Antibody substitutions against a bacterial ABM domain-containing protein

The target is an ABM domain-containing protein from bacteria.

Target sequence: MSNPLNEVAYCVEYFYAKPGFRDQLVQSLLKLVEPTRAEPGCLQYDLLQDQKDENLIILLVKFKNIELMNKHEHQAFVKAFAENEMKKYCEKLIWNDALGISK

Starting antibody Fv, numbered sequentially along each chain: VH: EVKLVESGGGLVKPGGSLKLSCAASGFNLEYFYISWVRQTADKRLEWVASIWGDGDPLYSGSVKGRFTISRDIARNILYLQMSSLRSEDTAMYYCARKENKFSGLEHWGQGTLVTVSS VL: DVVVTQTPLSLPVSLGDQASISCRSSEVDPFLEDNKAIEWYLQKPGQSPKLLIYKMYKRNPGVPDRFSGSGSGTDFTLKISRVEAEDLGVYYCFDSSHDPPKFGGGTKLEIK

Predicted structure:
């Protein structure tokens, strides 16, 4: 079994906006993008919208390893979003942590 | 390679104090969710306290105000300072680590026994 | 605070039986439904608890596929399709999706 600290860590997050709060959710999530991309461990941090459901916002996350992804999760700006904005604008969150299979 | 070793348990009288340690190796304590979980003689498990990231601790209602969770990041040690101990605090105390915030507690130490008795 | 109720308290079985353990968590959070942090642990005599299932249905690495978790709303179930001797011990469910997180009271899986 591979050591997780030597493997790229992925997460795919699905944010379902509350009716009427799609724009606020997007603005809140956009605030995370540049600070996250500036983190030394961040390899990818892309905010996307589902092609059919404008209220479904998707976040593609890739970090050098799980330790650096966990460090990101405890940053003050991430906690501020999670504590103060996420449930205000988002009715449901689905996420999957993943490891890469392809090279 | 992840290893957690608890120590500092013992016999203490009601109202007394005790400081537990959990020595961590194979990972950086700062970047993982770490909890104290205790098991009483009737085999019940109780979550006691947790610490994450920048050091925001959480406590169960049964220990809040009496117990303090803390870390020495440089030495990679988690602590539980217990005070105003009661007979109800008698338990095997484990430290346990999650891989991430919403994973399970994948790694547990062997536990350290705390007995609070007259 | 969430209340986590586990049934039965004792589950006598013969080897090879199917076993089913129930866990009820008193709070529903639709926000976390598909990521409900319901976990199952097995503690064998003289050992620390070991994680079997996390996020309600995901097996921890190394856990045999005879273990499965399921549930919805407030009701969650751990099933063992064919009980083996190594499966005997005390099973705990744990709801870590709420503050504070709570363990169930435990279910002892033992031979008839």
């Amino acid at each position: 079994m591979s050591n997780p600290l030597n493997e790229v860590a992925y997460c795919v997050e699905y944010f379902y906006a509350k009716p009427g709060f799609r724009d606020q959710l997007v603005q809140s999530l956009l605030k995370l993008v540049e600070p996250t991309r500036a983190e030394p461990g961040c390899l990818q941090y892309d905010l996307l919208q589902d092609q059919k459901d404008e209220n479904l916002i998707i976040l593609l996350v890739k970090f050098k390893n799980i330790e650096l992804m966990n460090k990101h999760e405890h940053q003050a700006f991430v906690k501020a979003f999670a504590e103060n904005e996420m449930k205000k604008y988002c009715e449901k969150l689905i996420w999957n942590d993943a490891l890469g299979i392809s090279k | 390679e992840v290893k957690l070793v608890e120590s500092g348990g013992g016999l203490v009288k009601p109202g007394g104090s005790l400081k537990l340690s959990c020595a961590a190796s194979g990972f950086n304590l700062e970047y993982f969710y770490i909890s104290w979980v205790r098991q009483t003689a009737d085999k019940r498990l109780e979550w006691v306290a947790s610490i994450w990231g920048d050091g925001d601790p959480l406590y169960s209602g049964s220990v809040k105000g009496r117990f303090t969770i803390s870390r020495d990041i440089a030495r990679n040690i988690l602590y539980l300072q217990m005070s105003s101990l009661r007979s109800e605090d008698t338990a095997m105390y484990y430290c346990a680590r999650k891989e991430n915030k919403f994973s399970g507690l994948e790694h547990w130490g062997q536990g350290t026994l705390v007995t609070v008795s007259s | 605070d969430v209340v986590v109720t586990q049934t039965p308290l004792s589950l006598p079985v013969s080897l090879g039986d199917q076993a089913s353990i129930s866990c009820r968590s008193s709070e529903v959070d639709p926000f976390l439904e598909d990521n409900k942090a319901i976990e199952w642990y097995l503690q064998k005599p003289g050992q620390s608890p070991k994680l079997l299932i996390y996020k309600m249905y995901k097996r921890n690495p190394g856990v045999p596929d005879r273990f499965s978790g399921s549930g919805s709303g407030t009701d969650f179930t751990l099933k063992i399709s064919r009980v083996e001797a190594e499966d005997l011990g005390v099973y705990y469910c744990f709801d870590s999706s709420h503050d504070p997180p709570k363990f169930g009271g435990g279910t002892k899986l033992e031979i008839k």

Nothing here is measured in a lab: the structures are predicted, and each effect is judged by how a model rates the interface.

Trial 1. Following heavy-chain G26H + heavy-chain D54E + light-chain N35R, the complex is predicted to be less stable. In the starting design, heavy-chain G26 grazes target L5, heavy-chain D54 forms a salt bridge with target K79, and light-chain N35 rests on target I94 and W95, hydrogen bonding to the W95 backbone. The variant cannot be placed reliably, so no single substitution can be blamed. The starting design remains the current lead.

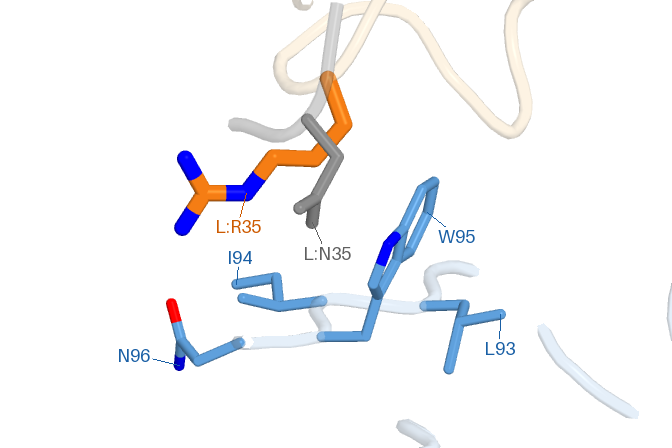
Light-chain N35R beside target L93, I94, W95 and N96, with the old side chain gray, the new one orange and target residues blue. In every panel, a dashed line is a polar contact in that particular model; the text counts only contacts that most of the models share.

Trial 2. Light-chain K55Y is expected to lower affinity for the target. This CDR-L2 lysine lies against target W95 and hydrogen bonds to its backbone. Tyrosine gives no dependable pose, perhaps because a rigid ring cannot bring its donor to the backbone as a flexible lysine can. The lysine stays.

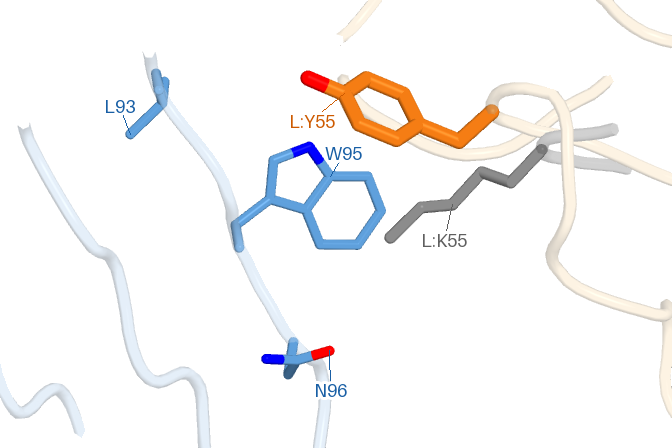
Light-chain K55Y beside target L93, W95 and N96.

Trial 3. Relative to the current lead, heavy-chain Y31F + F32G + F102L makes the antibody a much poorer predicted binder. In CDR-H1, Y31 leans on the target helix at E67 and K71, and its neighbor F32 also meets target E67. In CDR-H3, F102 covers target W95. Trimming all three aromatics may remove too much packing surface, but the new contacts are uncertain. The set is dropped.

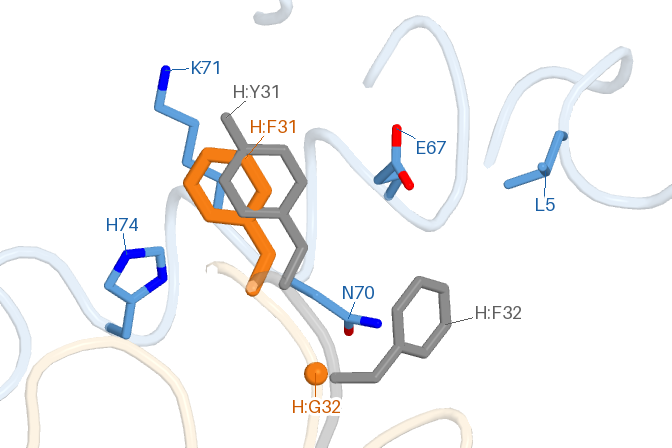
Heavy-chain Y31F + F32G, laid onto the earlier pose, with target L5, E67, N70, K71 and H74.

Trial 4. With light-chain K55F, computed affinity falls far below that of the current lead. Phenylalanine has no side-chain donor to replace the lysine's bond to the target W95 backbone, and no convincing complex emerges. Both aromatic replacements fare badly, suggesting that this site needs a slender side chain with a polar tip. The lysine again stays.

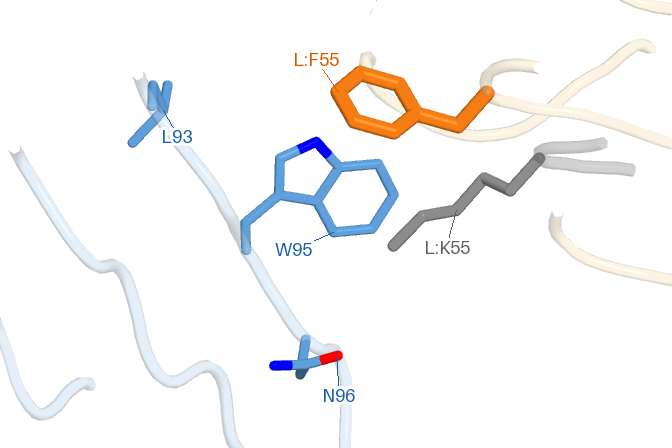
Light-chain K55F beside target L93, W95 and N96.

Trial 5. Think of heavy-chain E99L as an upgrade to predicted binding. Either residue at this CDR-H3 position touches target I66 and hydrogen bonds through its backbone to target N70. Leucine probably suits the nonpolar isoleucine better than a carboxylate, which is costly to shield from water. Elsewhere, heavy-chain F32 gains contact with target L5, while heavy-chain D54 loses its salt bridge to target K79. This variant becomes the current lead.

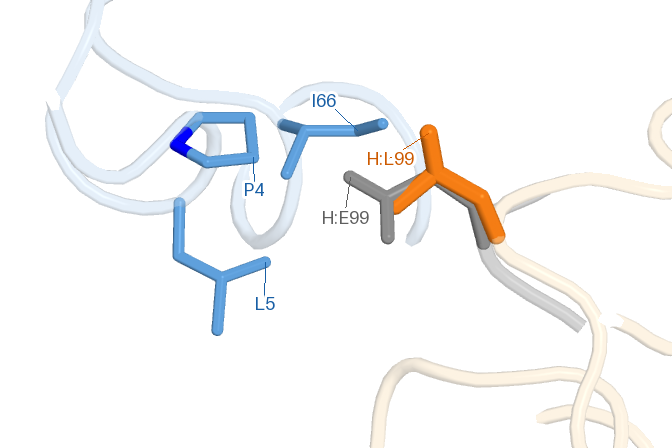
Heavy-chain E99L beside target P4, L5 and I66.

Trial 6. Following heavy-chain N28A + heavy-chain L99H + light-chain F31W, the modelled complex is less stable. In the lead, heavy-chain N28 makes a backbone hydrogen bond to target E67, and light-chain F31 in CDR-L1 nestles among target M86, K87 and C90 through L93. Tryptophan may crowd that site, and histidine returns polarity next to target I66, but without a trustworthy pose both ideas are guesses. The lead is unchanged.

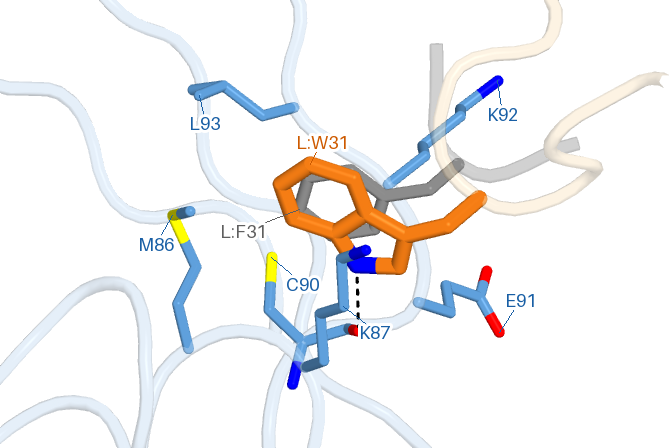
Light-chain F31W among target M86, K87, C90, E91, K92 and L93.

Trial 7. Light-chain E33F is expected to reduce affinity for the target. The CDR-L1 glutamate lies against target K92, whereas phenylalanine finds no lasting contact. An acidic side chain is plausibly the better neighbor for that lysine, and the glutamate is kept.

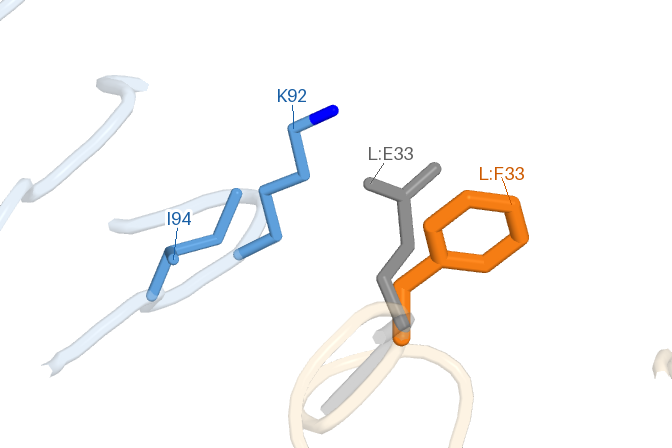
Light-chain E33F beside target K92 and I94.

Trial 8. Relative to the current lead, heavy-chain Y31R + light-chain P30E + light-chain N35V gives a far poorer predicted binder. Light-chain P30 has no regular target partner to lose. Valine cannot hydrogen bond to the target W95 backbone as asparagine does, and arginine may be repelled by target K71. The variant's placement is too uncertain to separate these possibilities, and it is discarded.

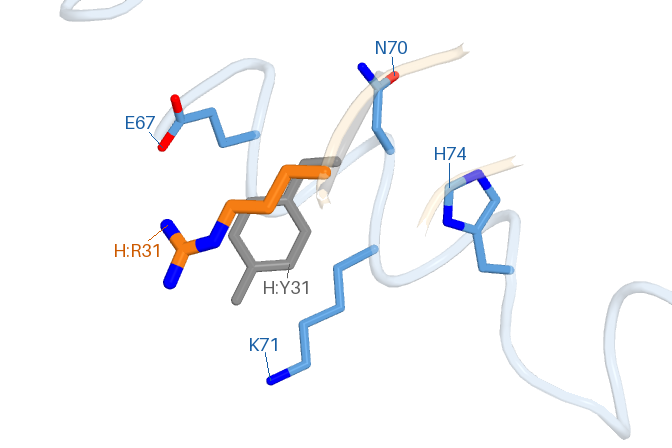
Heavy-chain Y31R, laid onto the earlier pose, with target E67, N70, K71 and H74.

Trial 9. With heavy-chain G53R + heavy-chain G55H + light-chain L32V, computed affinity drops sharply from the current lead. In CDR-H2, G53 hydrogen bonds through its backbone to target H74 and G55 brushes target K79, while light-chain L32 touches target W95. The glycines may permit a tight turn that larger residues disturb, although no reliable structure confirms this. Nothing is carried forward.

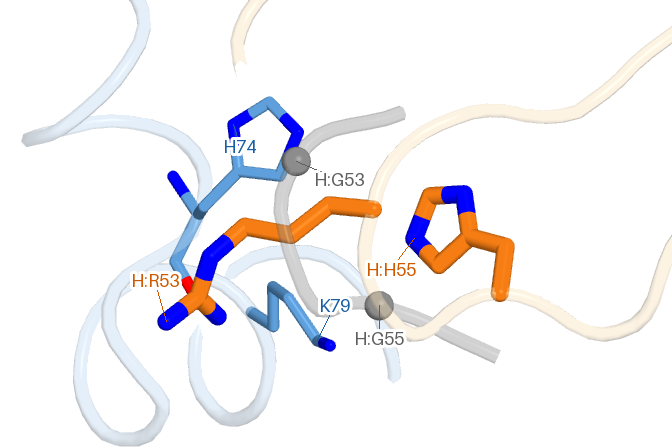
Heavy-chain G53R + G55H beside target H74 and K79.

Trial 10. Think of heavy-chain Y31N as neutral for predicted binding. Asparagine keeps the contact with target E67 and the backbone bond to target N70, and trades packing against target K71 for a hydrogen bond to E67. Heavy-chain N28 also engages E67 more fully, while the light chain's contacts with target W95 thin somewhat. A ring thus seems dispensable here, but the lead retains tyrosine.

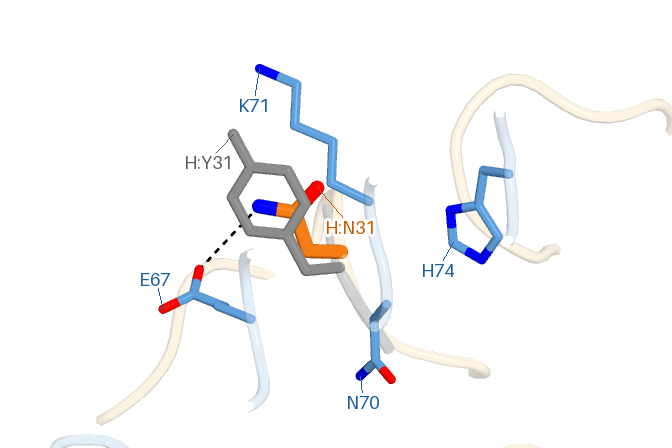
Heavy-chain Y31N beside target E67, N70, K71 and H74.

Trial 11. Following heavy-chain K98P + light-chain F31L + light-chain L32F, the complex is predicted to be about equally stable. Heavy-chain position 98 has no steady partner on the target before or after. Light-chain L31 gives up target K87 and E91 but keeps M86, C90, K92 and the backbone pairing with L93. Light-chain F32 takes over the contact with target W95, and light-chain D29 loses its salt bridge to target K87. The set is tolerated but not adopted.

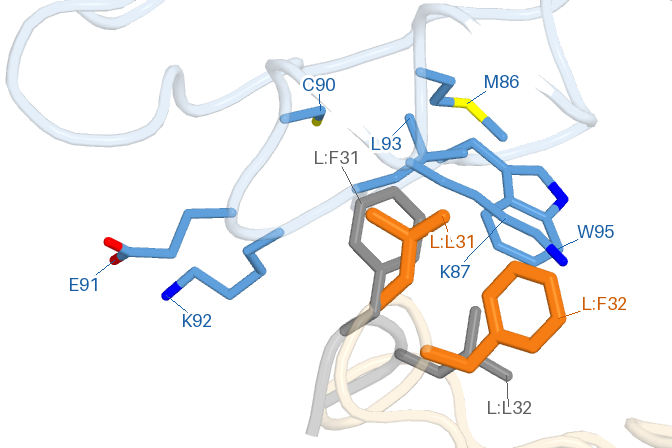
Light-chain F31L + L32F with target M86, K87, C90 through L93, and W95.

Trial 12. Light-chain L32T is expected to leave affinity roughly intact. Threonine loses the leucine's contact with target W95, and light-chain N35 and K55 also stop packing there. New contacts may compensate: heavy-chain K101 meets target W95, heavy-chain N100 meets target D97, and light-chain D34 meets target K92. The lead keeps leucine.

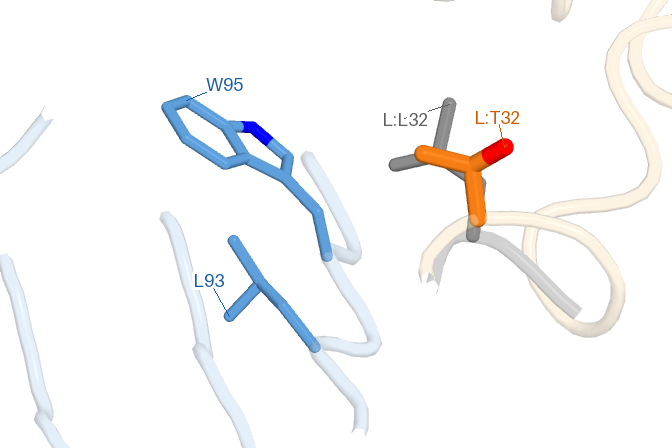
Light-chain L32T beside target L93 and W95.

Trial 13. Relative to the current lead, heavy-chain N28T + heavy-chain G53L + light-chain F31W makes a much weaker predicted binder. No credible pose is found. The set adds bulk both at the glycine bonded to target H74 and in the site beside target M86 and L93. Either could obstruct the fit, as in trials 9 and 6 respectively, but neither is tested alone. The set is dropped.

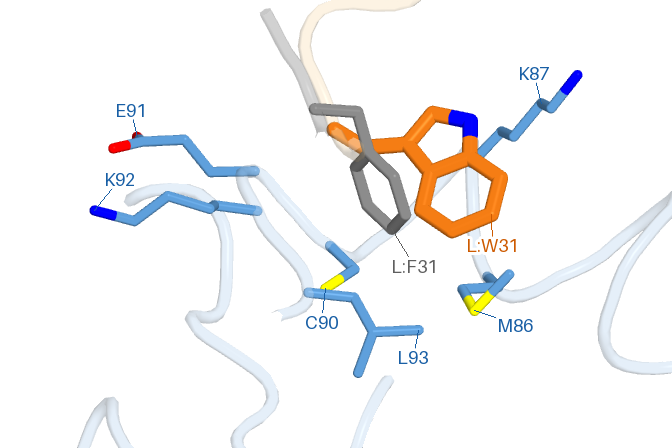
Light-chain F31W among target M86, K87, C90, E91, K92 and L93.

Trial 14. With heavy-chain Y31D + W52Y + G53L, modelled affinity is far below that of the current lead. Heavy-chain W52 and G53 both hydrogen bond to target H74 in the lead, and both are replaced, while the aspartate would put a negative charge near target E67. These are plausible costs, though the new contacts cannot be resolved. The lead stands.

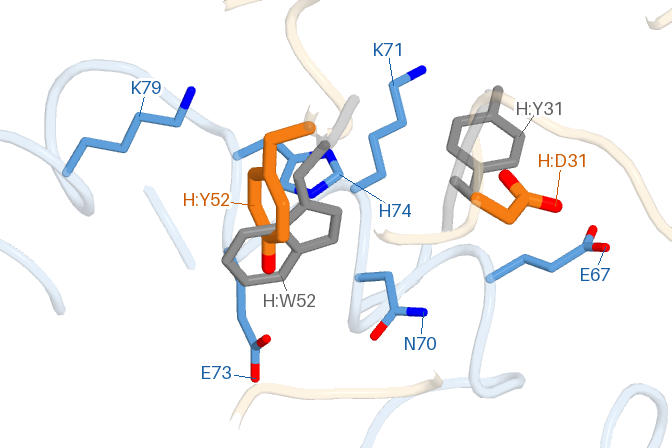
Heavy-chain Y31D + W52Y, laid onto the earlier pose, with target E67, N70, K71, E73, H74 and K79.

Trial 15. Think of heavy-chain N100R + light-chain F31L + light-chain N35Q as an upgrade to predicted binding. In the lead, N100 in CDR-H3 only skims target N70 and D97. Arginine reaches further, forming salt bridges with target E73 and D97, hydrogen bonding to N70 and lying against M69. Light-chain Q35 preserves the contacts with target I94 and W95, and light-chain L31 keeps the backbone pairing with target L93, though light-chain D29 again loses target K87. Charge complementarity at the arginine is a likely contributor, but it is not isolated. All three substitutions enter the current lead.

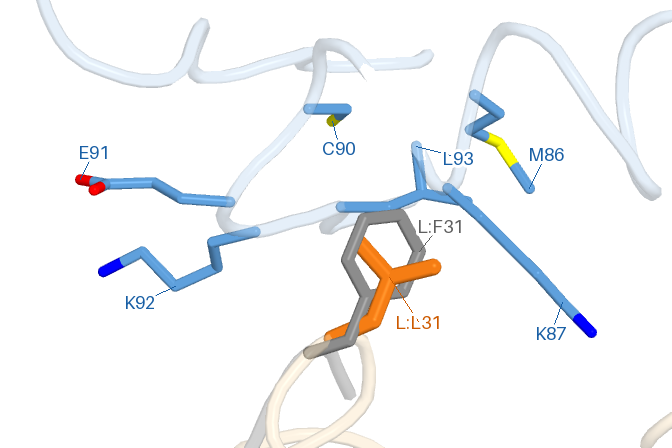
Light-chain F31L among target M86, K87, C90, E91, K92 and L93.

Trial 16. Following heavy-chain W52E + heavy-chain F102G + light-chain L32F, the complex is predicted to be more stable. Heavy-chain W52 now only rests against target H74, and glutamate keeps that contact while adding a hydrogen bond. Heavy-chain G102 nearly lets go of target W95, whereas light-chain F32 spans both W95 and L93. Light-chain K58 also gains a hydrogen bond to target N96. Removing one ring beside W95 may make room for the other, though the individual contributions are unknown. This variant becomes the current lead.

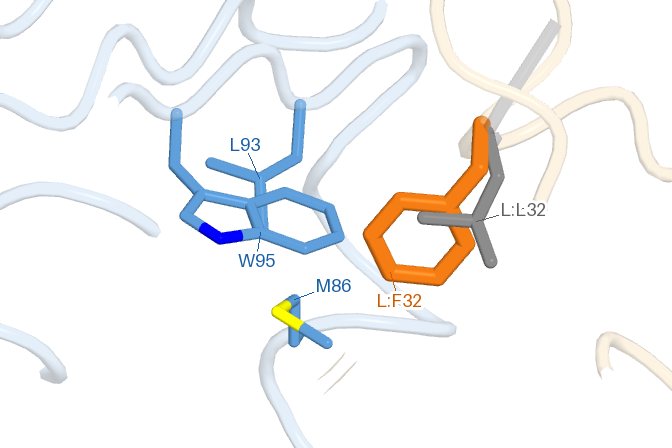
Light-chain L32F beside target M86, L93 and W95.

Trial 17. Heavy-chain R97N is expected to leave affinity essentially unchanged. This arginine at the base of CDR-H3 only grazes target L5, and asparagine makes no persistent contact. Heavy-chain L99 shifts from target I66 to L5, and heavy-chain D54 regains its salt bridge with target K79, with no evident net benefit. The substitution is not kept.

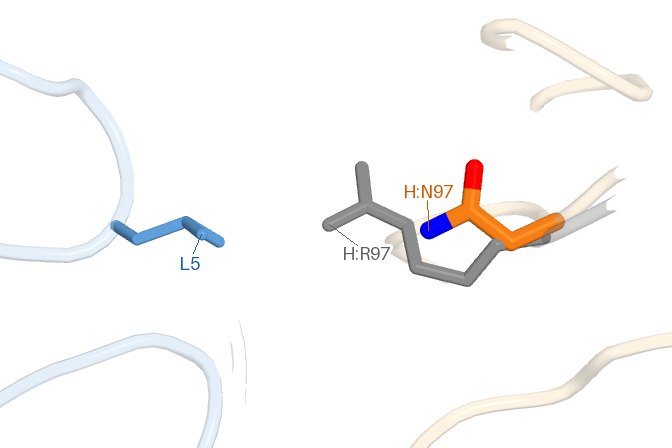
Heavy-chain R97N beside target L5.

The best design is the lead from trial 16, which has a confidently modelled interface and is predicted to bind far better than the start. It carries heavy-chain W52E + E99L + N100R + F102G and light-chain F31L + L32F + N35Q.

Final sequence: VH: EVKLVESGGGLVKPGGSLKLSCAASGFNLEYFYISWVRQTADKRLEWVASIEGDGDPLYSGSVKGRFTISRDIARNILYLQMSSLRSEDTAMYYCARKLRKGSGLEHWGQGTLVTVSS VL: DVVVTQTPLSLPVSLGDQASISCRSSEVDPLFEDQKAIEWYLQKPGQSPKLLIYKMYKRNPGVPDRFSGSGSGTDFTLKISRVEAEDLGVYYCFDSSHDPPKFGGGTKLEIK

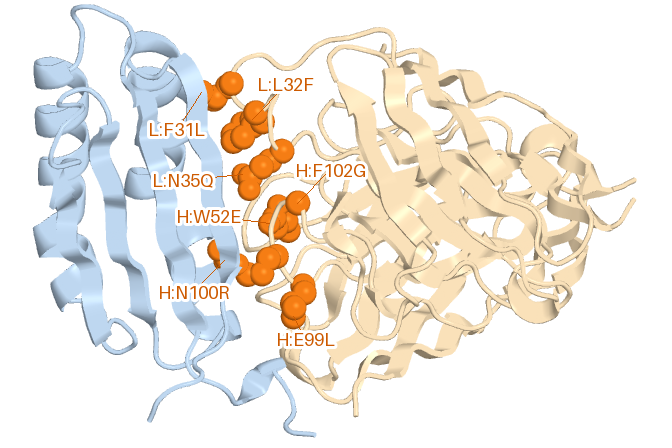
The whole final complex, with the target pale blue, the binder pale orange and side chains that differ from the start as orange spheres.

On the target's helical surface, the predictions favor a nonpolar residue at heavy-chain 99 beside target I66, the only gain traced to a single substitution. As parts of larger sets, they favor a long cation at heavy-chain 100 between target E73 and D97, and a hydrogen-bonding partner for target H74 at heavy-chain 52. Heavy-chain 31 accepts tyrosine or asparagine against target E67.

Along the target's strand, they favor leucine or phenylalanine at light-chain 31, with its backbone paired to target L93, an amide at light-chain 35, and lysine at light-chain 55, the last two bonding to the target W95 backbone. Phenylalanine at light-chain 32 covers target L93 and W95 in the best design, although that position tolerates smaller residues.

The predictions disfavor aromatics at light-chain 55 and phenylalanine in place of light-chain E33. Less certainly, since these appear only in combinations, they disfavor bulk at heavy-chain G53, charge at heavy-chain 31, tryptophan at light-chain 31, and arginine or valine at light-chain 35.